# Reading an antibody interface with a bacterial transcriptional regulator

The starting design was an antibody Fv directed at a transcriptional regulator from Bacilli, whose sequence here may represent a single domain. However plausible they look, all the structures and binding effects described were predicted, not measured.

Target sequence: MILYKLGSIRTNNFNDPEIMKKIGSMWENVFNKYDIENANMYAVYEEYESDYKGDYTLSLYTTKEYDADTIEVSLNDMTLYRCENREEIPKVWAKIWEDEEQNIIERKYDRDFEQYNSDNTINILISTK

Starting design: VH: EVQLVESGGGLVQPGGSLRLSCAASGFRIRISGIHWVRQAPGKGLEWVAYIDVLDNDTDYADSVKGRFTISADTSKNTAYLQMNSLRAEDTAVYYCSRSFFFGMISASKFYWGQGTLVTVSS VL: DIQMTQSPSSLSASVGDRVTITCRASQAIRYLLAWYQQKPGKAPKLLIYAAKVLESGVPSRFSGSGSGTDFTLTISSLQPEDFATYYCQSDYGGITFGQGTKVEIK

Folding the sequences together gives this model.
């Protein structure tokens, strides 16, 4: 599938005190600039420096066509973690990191996805070996 | 600059009702979580209610379920707490706060308003 | 249904002291913990989120540590402006606050 990049930030989970401002501003700018209320939206974690403790790029993508940079991706063969709502997103990421540390999954650290579903659930799709 | 301004507090008799407002500026509540947190005089902080405005998803503390209703009006960039069947134990300063649940560690980072006092007394 | 227990409930300290406050969660919450400072008549102020990440503009004398169930807020050298009440907060499966720790001048 082809995804169109709407916004991007560079950050670190544990060493960037501006992380929440960066994420919030990116979403606000994208929401203000693009007509995305009925669009399929993805948050994409990419350009990992190393593992989840390193720097990474967080980008917002949509399947709706725009004059924007694109990626072509397959979501096949990804490990699925489901969130019932947005409040669960941090809790599910903590589970993913525990599973990685316990060798339950082996992460590739190429691209990982948050897929926002129309029923307000979220799929976190982890690239695994 | 993010700002949250609470209003609508006051003196009310037990069994009465009040509606609190949380006016936001410097961000859009449409893509935010909005919480109400209260603090009784001389007591600690107690979470009361939550709304995810984008998904229209709400949750409440057990102590207020069925009596309080959280809502939002995105055209006014304002959240509300409708408080019905008020009791003496609801007496508190009520804060609204913003959270944002996007990203791996986007835990509830509370940006607080100044609070509004609700007194439930005969 | 996570319960947060702070210890101590209060303490007295002098300017320059090293102060530690602990917070225990009833179940593992990993790094999903924040620390707040509240002065009388004021709204709480975020100090630390994700257990150890210092909020922008917060002095480096504040630090957080821990993961799982046991967390610590440390003030390495207490300043006059640090006399306040401190709260931990979990957002693992719901929002809950500890009961608070009052830091008083000796």

Residues are numbered sequentially along each chain, not by an antibody scheme.

In the starting model, CDR-H3 laid hydrophobic side chains against target residues including Ile23, Trp27, Trp93 and Trp97. CDR-H1 met the target helix bearing Glu28 and Phe31, while CDR-H2 aspartates paired with target Arg86. The light chain covered the target helix from Pro90 to Glu98 and the loop around Phe14. Each trial edited the baseline, meaning the best design up to that point.

## 1. Light-chain L32K/G94Y

In CDR-L1, Leu32 rested on target Pro90 and Lys91, while Gly94 in CDR-L3 grazed target Glu87. I'd call L32K/G94Y a predicted loser for binding, and it was dropped.

Lys32 kept only target Pro90, and Tyr94 gained little contact. Placing a positive charge near target Lys91 may have hurt, although the edits were not separated.

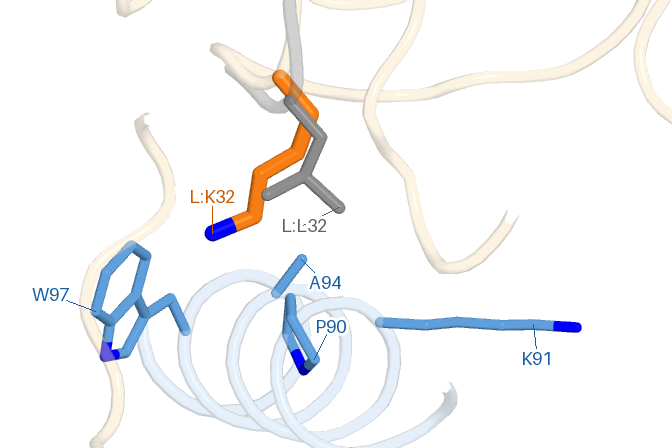
Light-chain L32K beside target Pro90 and Lys91, with the old side chain gray, the new one orange and target residues blue. In every panel, a dashed line is a polar contact in that particular model; some don't hold up in repeat predictions, and the text doesn't count them.

## 2. Heavy-chain F101H and light-chain Y31R/L32N

Heavy-chain Phe101, in CDR-H3, lay against target Arg86 and Glu87. Light-chain Tyr31 touched target Ala94 and Trp97, and its neighbor Leu32 met target Pro90 and Lys91. Benchmarked against the baseline, the variant ranked about equally for predicted binding and was not kept.

His101 held the same partners, Arg31 traded its packing for a hydrogen bond to target Tyr52, and Asn32 made only glancing contact. The new bond may have offset the lost packing, or that packing mattered little.

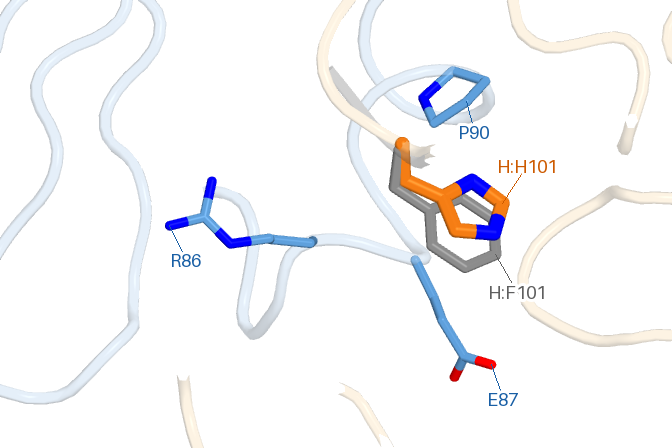
Heavy-chain F101H beside target Arg86, Glu87 and Pro90.

## 3. Light-chain R30S/V53K

Arg30 in CDR-L1 touched target Ala94 and formed a salt bridge with Glu98, while Val53 in CDR-L2 leaned on target Phe14. For the binder carrying R30S/V53K, predicted association was on par with the baseline, which stayed.

Ser30 gave up the bridge, while Lys53 hydrogen-bonded to the backbone of target Phe14. Heavy-chain Arg98 also lost its bridge to target Glu28. These changes may have been small or may have cancelled.

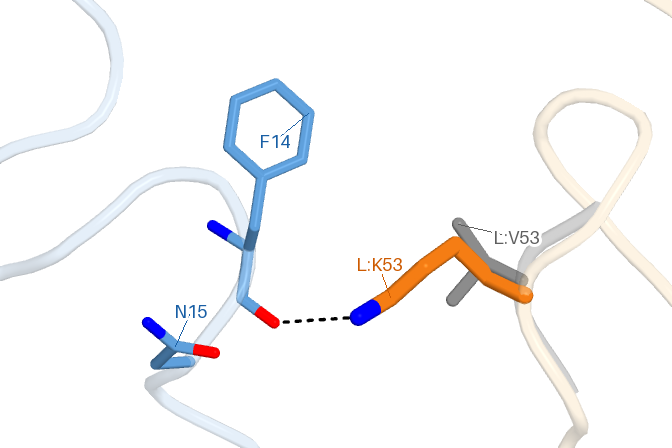
Light-chain V53K near target Phe14 and Asn15, with the old binder laid onto the new pose.

## 4. Heavy-chain M104Y and light-chain V53L

Met104 in CDR-H3 sat among target Tyr45, Tyr56, Trp93 and Trp97, with a backbone hydrogen bond to Tyr45. Light-chain Val53 touched target Phe14. I'd call this pair a loser for modelled binding, and it was discarded.

Tyr104 kept the target tryptophans and bonded to target Asn13, but lost Tyr45 and Tyr56. Leu53 preserved the valine's contact. A bulky ring may have suited this aromatic pocket less well than flexible methionine did.

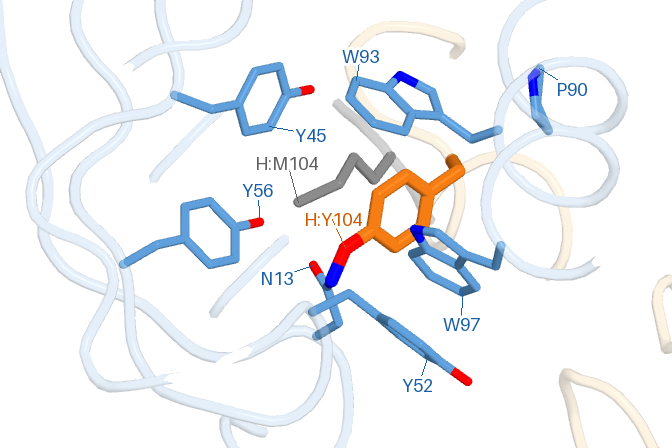
Heavy-chain M104Y among target Asn13, Tyr45, Tyr56, Trp93 and Trp97.

## 5. Heavy-chain S32N/F101Y/M104P

Ser32 in CDR-H1 had no lasting partner, Phe101 lay on target Arg86 and Glu87, and Met104 occupied the aromatic pocket. Benchmarked against the baseline, this variant ranked higher for predicted binding, and all three edits were carried forward.

Asn32 brushed target Glu28, and Tyr101 extended its reach to target Pro90. Pro104 retained target Tyr45, Trp93 and Trp97, though Tyr56 and the backbone bond were lost. Proline may have stiffened the loop while offering a compact nonpolar surface, but no edit could be credited alone.

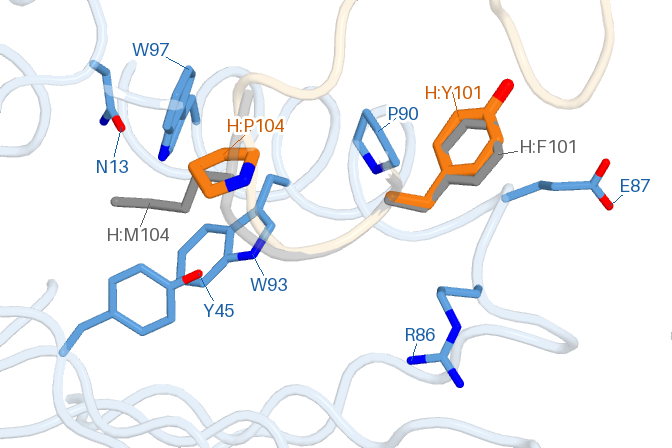
Heavy-chain M104P and F101Y with target Tyr45, Arg86, Pro90, Trp93 and Trp97.

## 6. Heavy-chain R28N/I105L

In the new baseline, Arg28 of CDR-H1 lay against target Glu28 and hydrogen-bonded to it and to Asn32. Ile105 of CDR-H3 touched target Asn13 and Phe14. With R28N/I105L, computed association was on par with the baseline, so neither edit was retained.

Asn28 lost the hydrogen bonds, while Leu105 kept both partners and added target Trp97. A similar hydrophobic side chain seemed acceptable there.

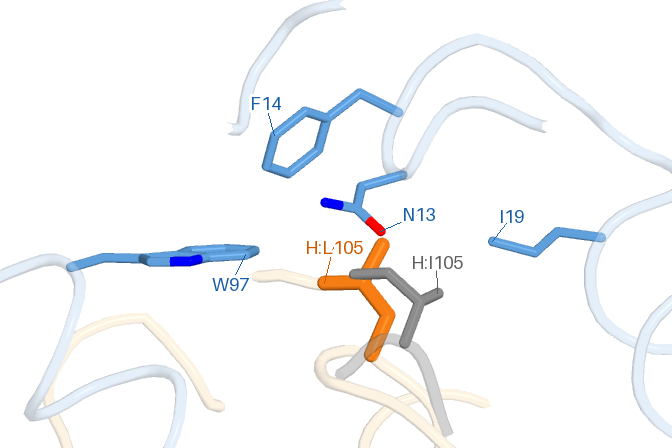
Heavy-chain I105L near target Asn13, Phe14 and Trp97.

## 7. Heavy-chain F110D

Phe110, near the end of CDR-H3, had no consistent contact with the target. I'd call F110D a predicted winner for binding, and it joined the baseline.

Asp110 only skimmed target Met20, so its own contacts did not explain the gain. Elsewhere, light-chain Tyr49 met target Ile19 and light-chain Ser56 bonded to target Glu18, while heavy-chain Leu54 left target Phe31. The edit may have worked indirectly, by adjusting how the two chains sat.

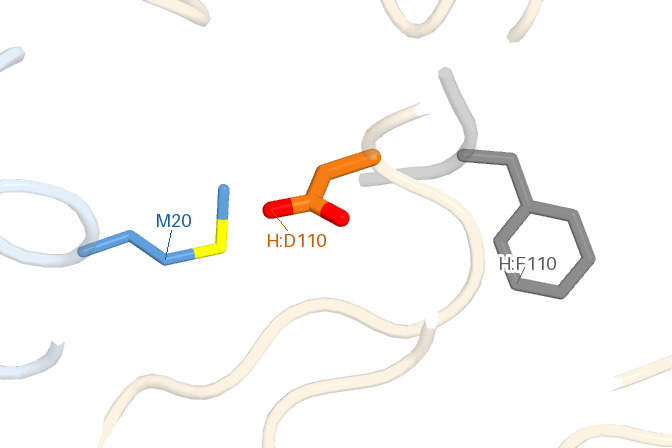
Heavy-chain F110D near target Met20.

## 8. Heavy-chain R28N/F102L

Arg28 made a backbone hydrogen bond with target Glu28, and Phe102 in CDR-H3 nestled against target Trp27, Arg86 and Tyr116. Against the baseline, R28N/F102L ranked lower for predicted binding and was dropped.

Asn28 kept the bond, but Leu102 no longer reached target Tyr116. Since R28N had appeared in a neutral trial, losing the aromatic ring was the likelier cause, though it was not tested alone.

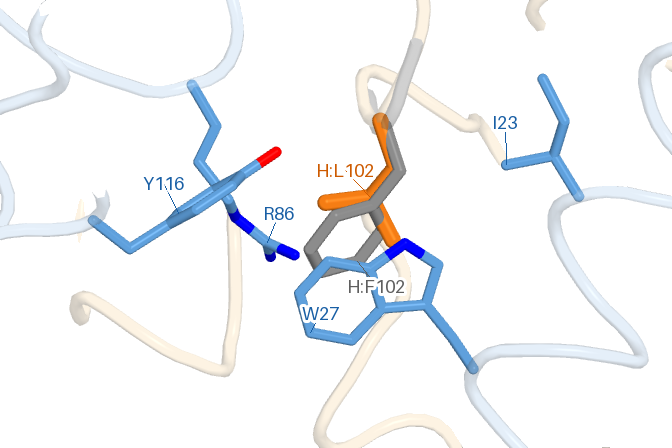
Heavy-chain F102L among target Trp27, Arg86 and Tyr116.

## 9. Heavy-chain I31F and light-chain Y31H

Heavy-chain Ile31, in CDR-H1, covered target Trp27, Glu28 and Phe31. Light-chain Tyr31 lay on target Ala94 and Trp97 and bonded to the backbone of Pro90. For this binder, expected association was level with the baseline, which remained in place.

The new phenylalanine kept only target Phe31 but added a backbone hydrogen bond with target Arg86. The histidine preserved the tyrosine's packing without its bond. Gains and losses may have balanced.

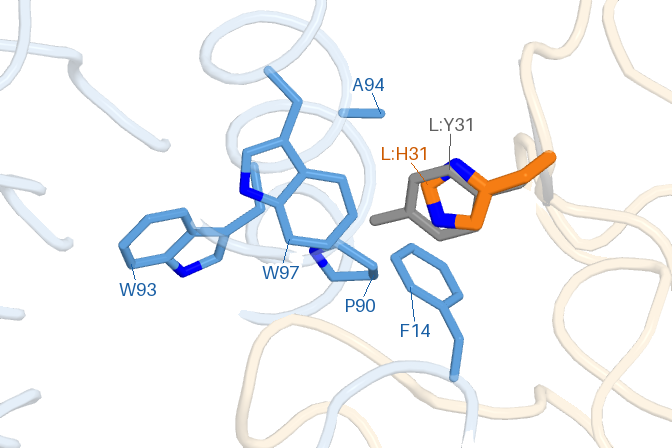
Light-chain Y31H beside target Pro90, Ala94 and Trp97.

## 10. Light-chain Y31L/V53I

Tyr31 again began against target Pro90, Ala94 and Trp97, and Val53 against target Phe14. I'd call Y31L/V53I neutral for predicted binding, and it was set aside.

Leu31 held only target Trp97, while Ile53 stayed on target Phe14. With arginine, histidine and leucine all appearing in neutral variants, light-chain position 31 looked permissive.

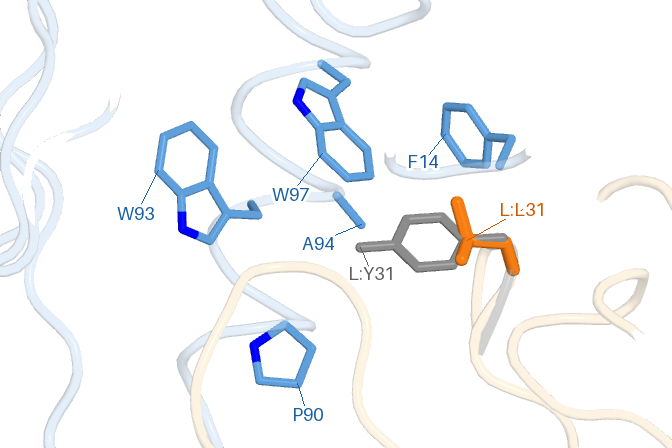
Light-chain Y31L beside target Pro90, Ala94 and Trp97.

## 11. Heavy-chain Y101L and light-chain Y49L/L54N

Heavy-chain Tyr101 spanned target Arg86, Glu87 and Pro90. Light-chain Tyr49, in the framework, touched target Ile19 and Met20, and Leu54 in CDR-L2 grazed target Pro17. Compared with the baseline, the variant ranked about equally for modelled binding and was not adopted.

Leu101 lost target Pro90, Leu49 lost target Ile19, and Asn54 remained peripheral. Leucine apparently preserved enough packing, which cautioned against crediting the Pro90 contact for the gain in trial 5.

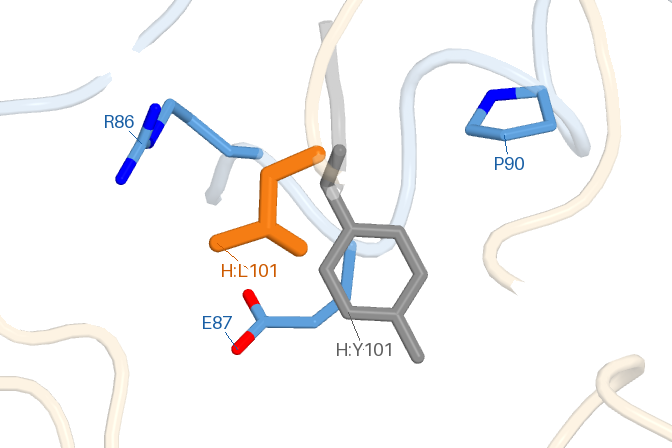
Heavy-chain Y101L beside target Arg86, Glu87 and Pro90.

## 12. Heavy-chain R30K/P104Y/S106M

Arg30 in CDR-H1 formed a salt bridge with target Glu37. In CDR-H3, Pro104 sat against target Tyr45, Trp93 and Trp97, and Ser106 brushed target Met20 and Pro90. For the binder carrying these edits, predicted association was strongly disfavored relative to the baseline, and they were discarded.

Lys30 kept the bridge and Met106 touched little. Tyr104 actually gained contacts, including hydrogen bonds with target Tyr45 and Tyr48, but neighboring Ile105 lost target Asn13 and Phe14. Added bulk may have distorted the loop. Both variants with Tyr104 had now fallen behind, although neither isolated it.

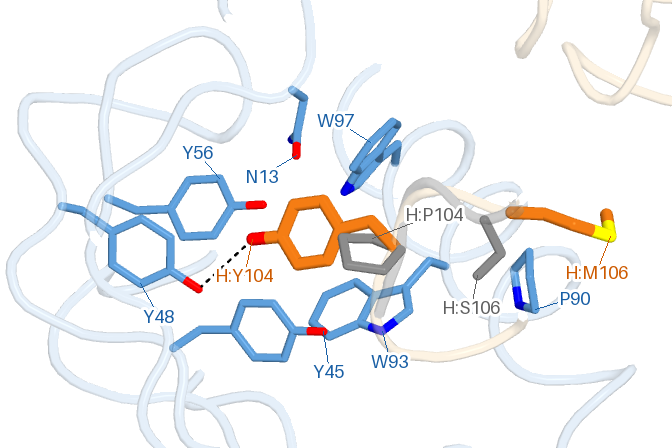
Heavy-chain P104Y and S106M with target Tyr45, Tyr48, Pro90, Trp93 and Trp97.

## 13. Heavy-chain F100I and light-chain E55R

Phe100 in CDR-H3 covered target Ile23 and Gly24, while Glu55 in CDR-L2 just reached target Met20. I'd call this pair neutral for computed binding, and the baseline stood.

Ile100 kept both partners and added target Met20, and Arg55 stayed marginal, near target Pro17. Heavy-chain Asp55 lost its salt bridge to target Arg86. The helical patch under position 100 seemed to accept a nonpolar side chain with or without a ring.

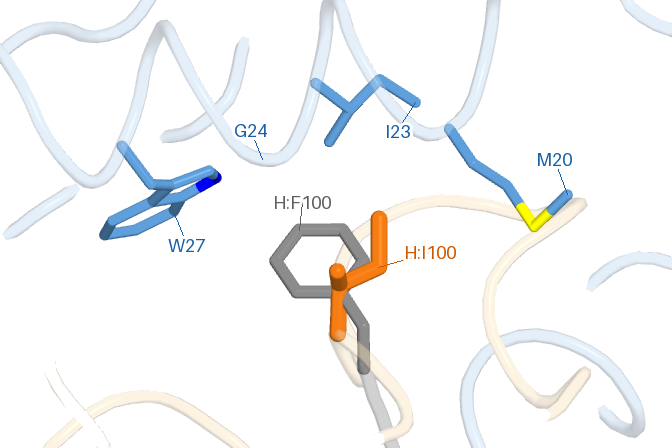
Heavy-chain F100I against target Met20, Ile23 and Gly24.

## 14. Heavy-chain L54F and light-chain Y92W

Leu54 in CDR-H2 touched target Arg86, and Tyr92 in CDR-L3 lay along target Lys91. Benchmarked against the baseline, the variant ranked higher for predicted binding, and both edits were kept.

Phe54 reached target Trp27 and Tyr116 as well as Arg86, while Trp92 stayed on target Lys91. Heavy-chain Phe102 exchanged target Tyr116 for Ile23, and heavy-chain Asp55 lost its salt bridge. An aromatic ring can pack against both arginine and other rings, making L54F the likelier contributor, though Y92W could not be excluded.

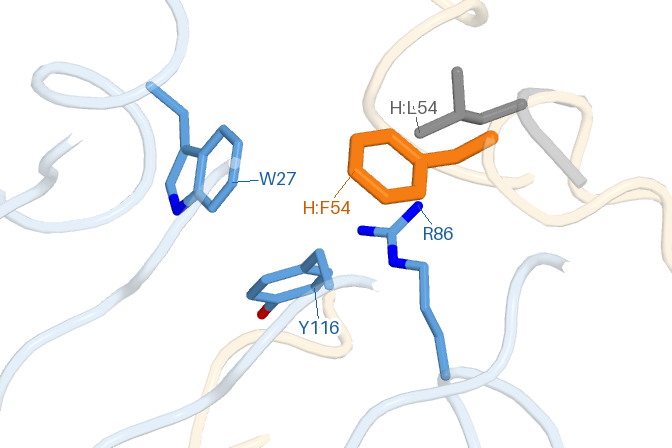
Heavy-chain L54F among target Trp27, Arg86 and Tyr116.

## 15. Heavy-chain D57S and light-chain V53K

Asp57 in CDR-H2 sat near the likewise negative target Glu87, and light-chain Val53 rested on target Phe14. For the binder carrying both edits, predicted association was favored over the baseline, which it replaced.

Ser57 lightly touched target Asn85, and Lys53 bonded to the backbone of target Asn13, while packing around target Phe14 thinned. Relief of charge repulsion was a plausible cause, especially as V53K had appeared in a neutral trial, but the new bond could also have helped.

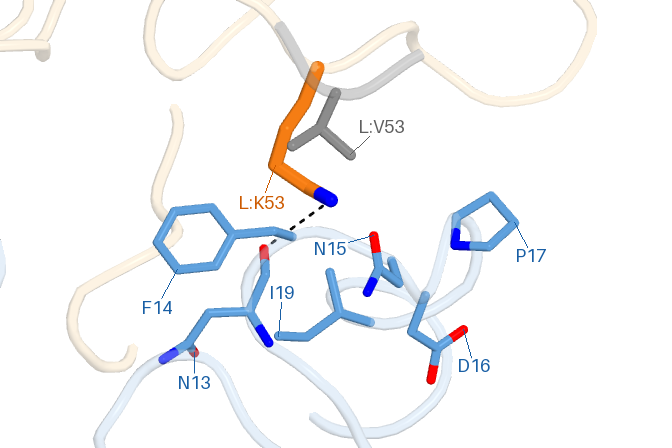
Light-chain V53K beside target Asn13, Phe14 and Asn15.

## 16. Light-chain R30S

Arg30 still touched target Ala94 and paired with target Glu98. I'd call R30S neutral for predicted binding, and it was not carried forward.

Ser30 lost the salt bridge and scarcely reached target Ala94. Tested alone, this edit suggested that the bridge contributed little, as is common when water competes for charged groups.

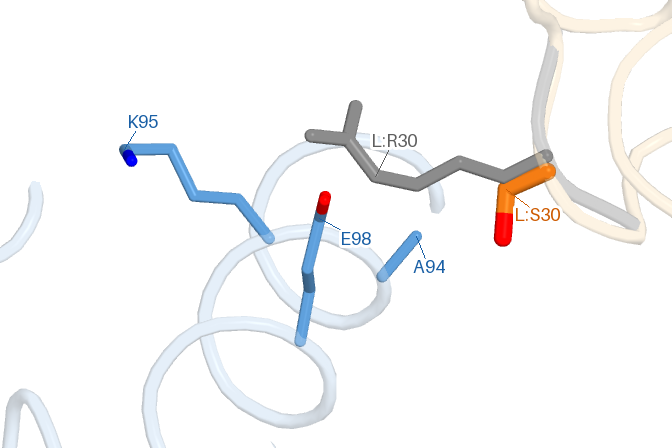
Light-chain R30S near target Ala94, Lys95 and Glu98.

## What this target wants from a binder

The overall best design came from trial 15 and carried heavy-chain S32N/L54F/D57S/F101Y/M104P/F110D and light-chain V53K/Y92W. It ranked far above the start for predicted binding, with a confidently modelled interface.

Final design: VH: EVQLVESGGGLVQPGGSLRLSCAASGFRIRINGIHWVRQAPGKGLEWVAYIDVFDNSTDYADSVKGRFTISADTSKNTAYLQMNSLRAEDTAVYYCSRSFYFGPISASKDYWGQGTLVTVSS VL: DIQMTQSPSSLSASVGDRVTITCRASQAIRYLLAWYQQKPGKAPKLLIYAAKKLESGVPSRFSGSGSGTDFTLTISSLQPEDFATYYCQSDWGGITFGQGTKVEIK

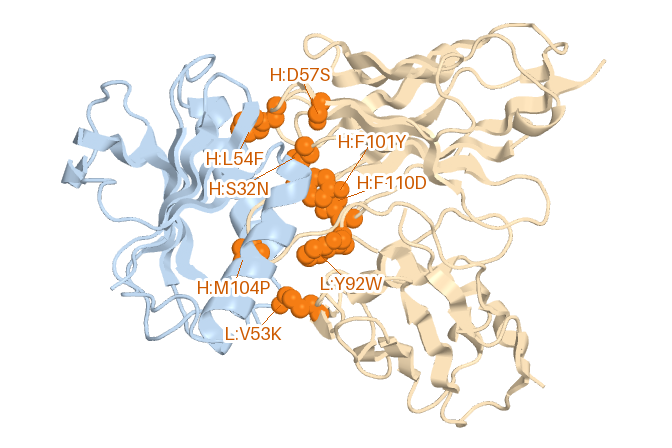
The whole final complex, with the target pale blue, the binder pale orange and side chains that differ from the start as orange spheres.

The predictions favored an interface carried mainly by the heavy chain. They preferred aromatic rings at heavy-chain 54 and 102 around target Trp27 and Arg86, and compact proline at heavy-chain 104 against target Tyr45, Trp93 and Trp97. Heavy-chain 31, 100, 101 and 105 supplied packing but accepted other hydrophobic shapes, while heavy-chain Arg30 and Asp52 complemented target Glu37 and Arg86. Uncharged serine was favored at heavy-chain 57, and aspartate at heavy-chain 110, the only gain traced to a single edit.

The light chain was more forgiving, particularly at positions 30, 31 and 53. With the caution that most edits came in groups, the predictions argued against tyrosine at heavy-chain 104, removing the ring at heavy-chain 102, and placing like charges beside target Glu87 or Lys91.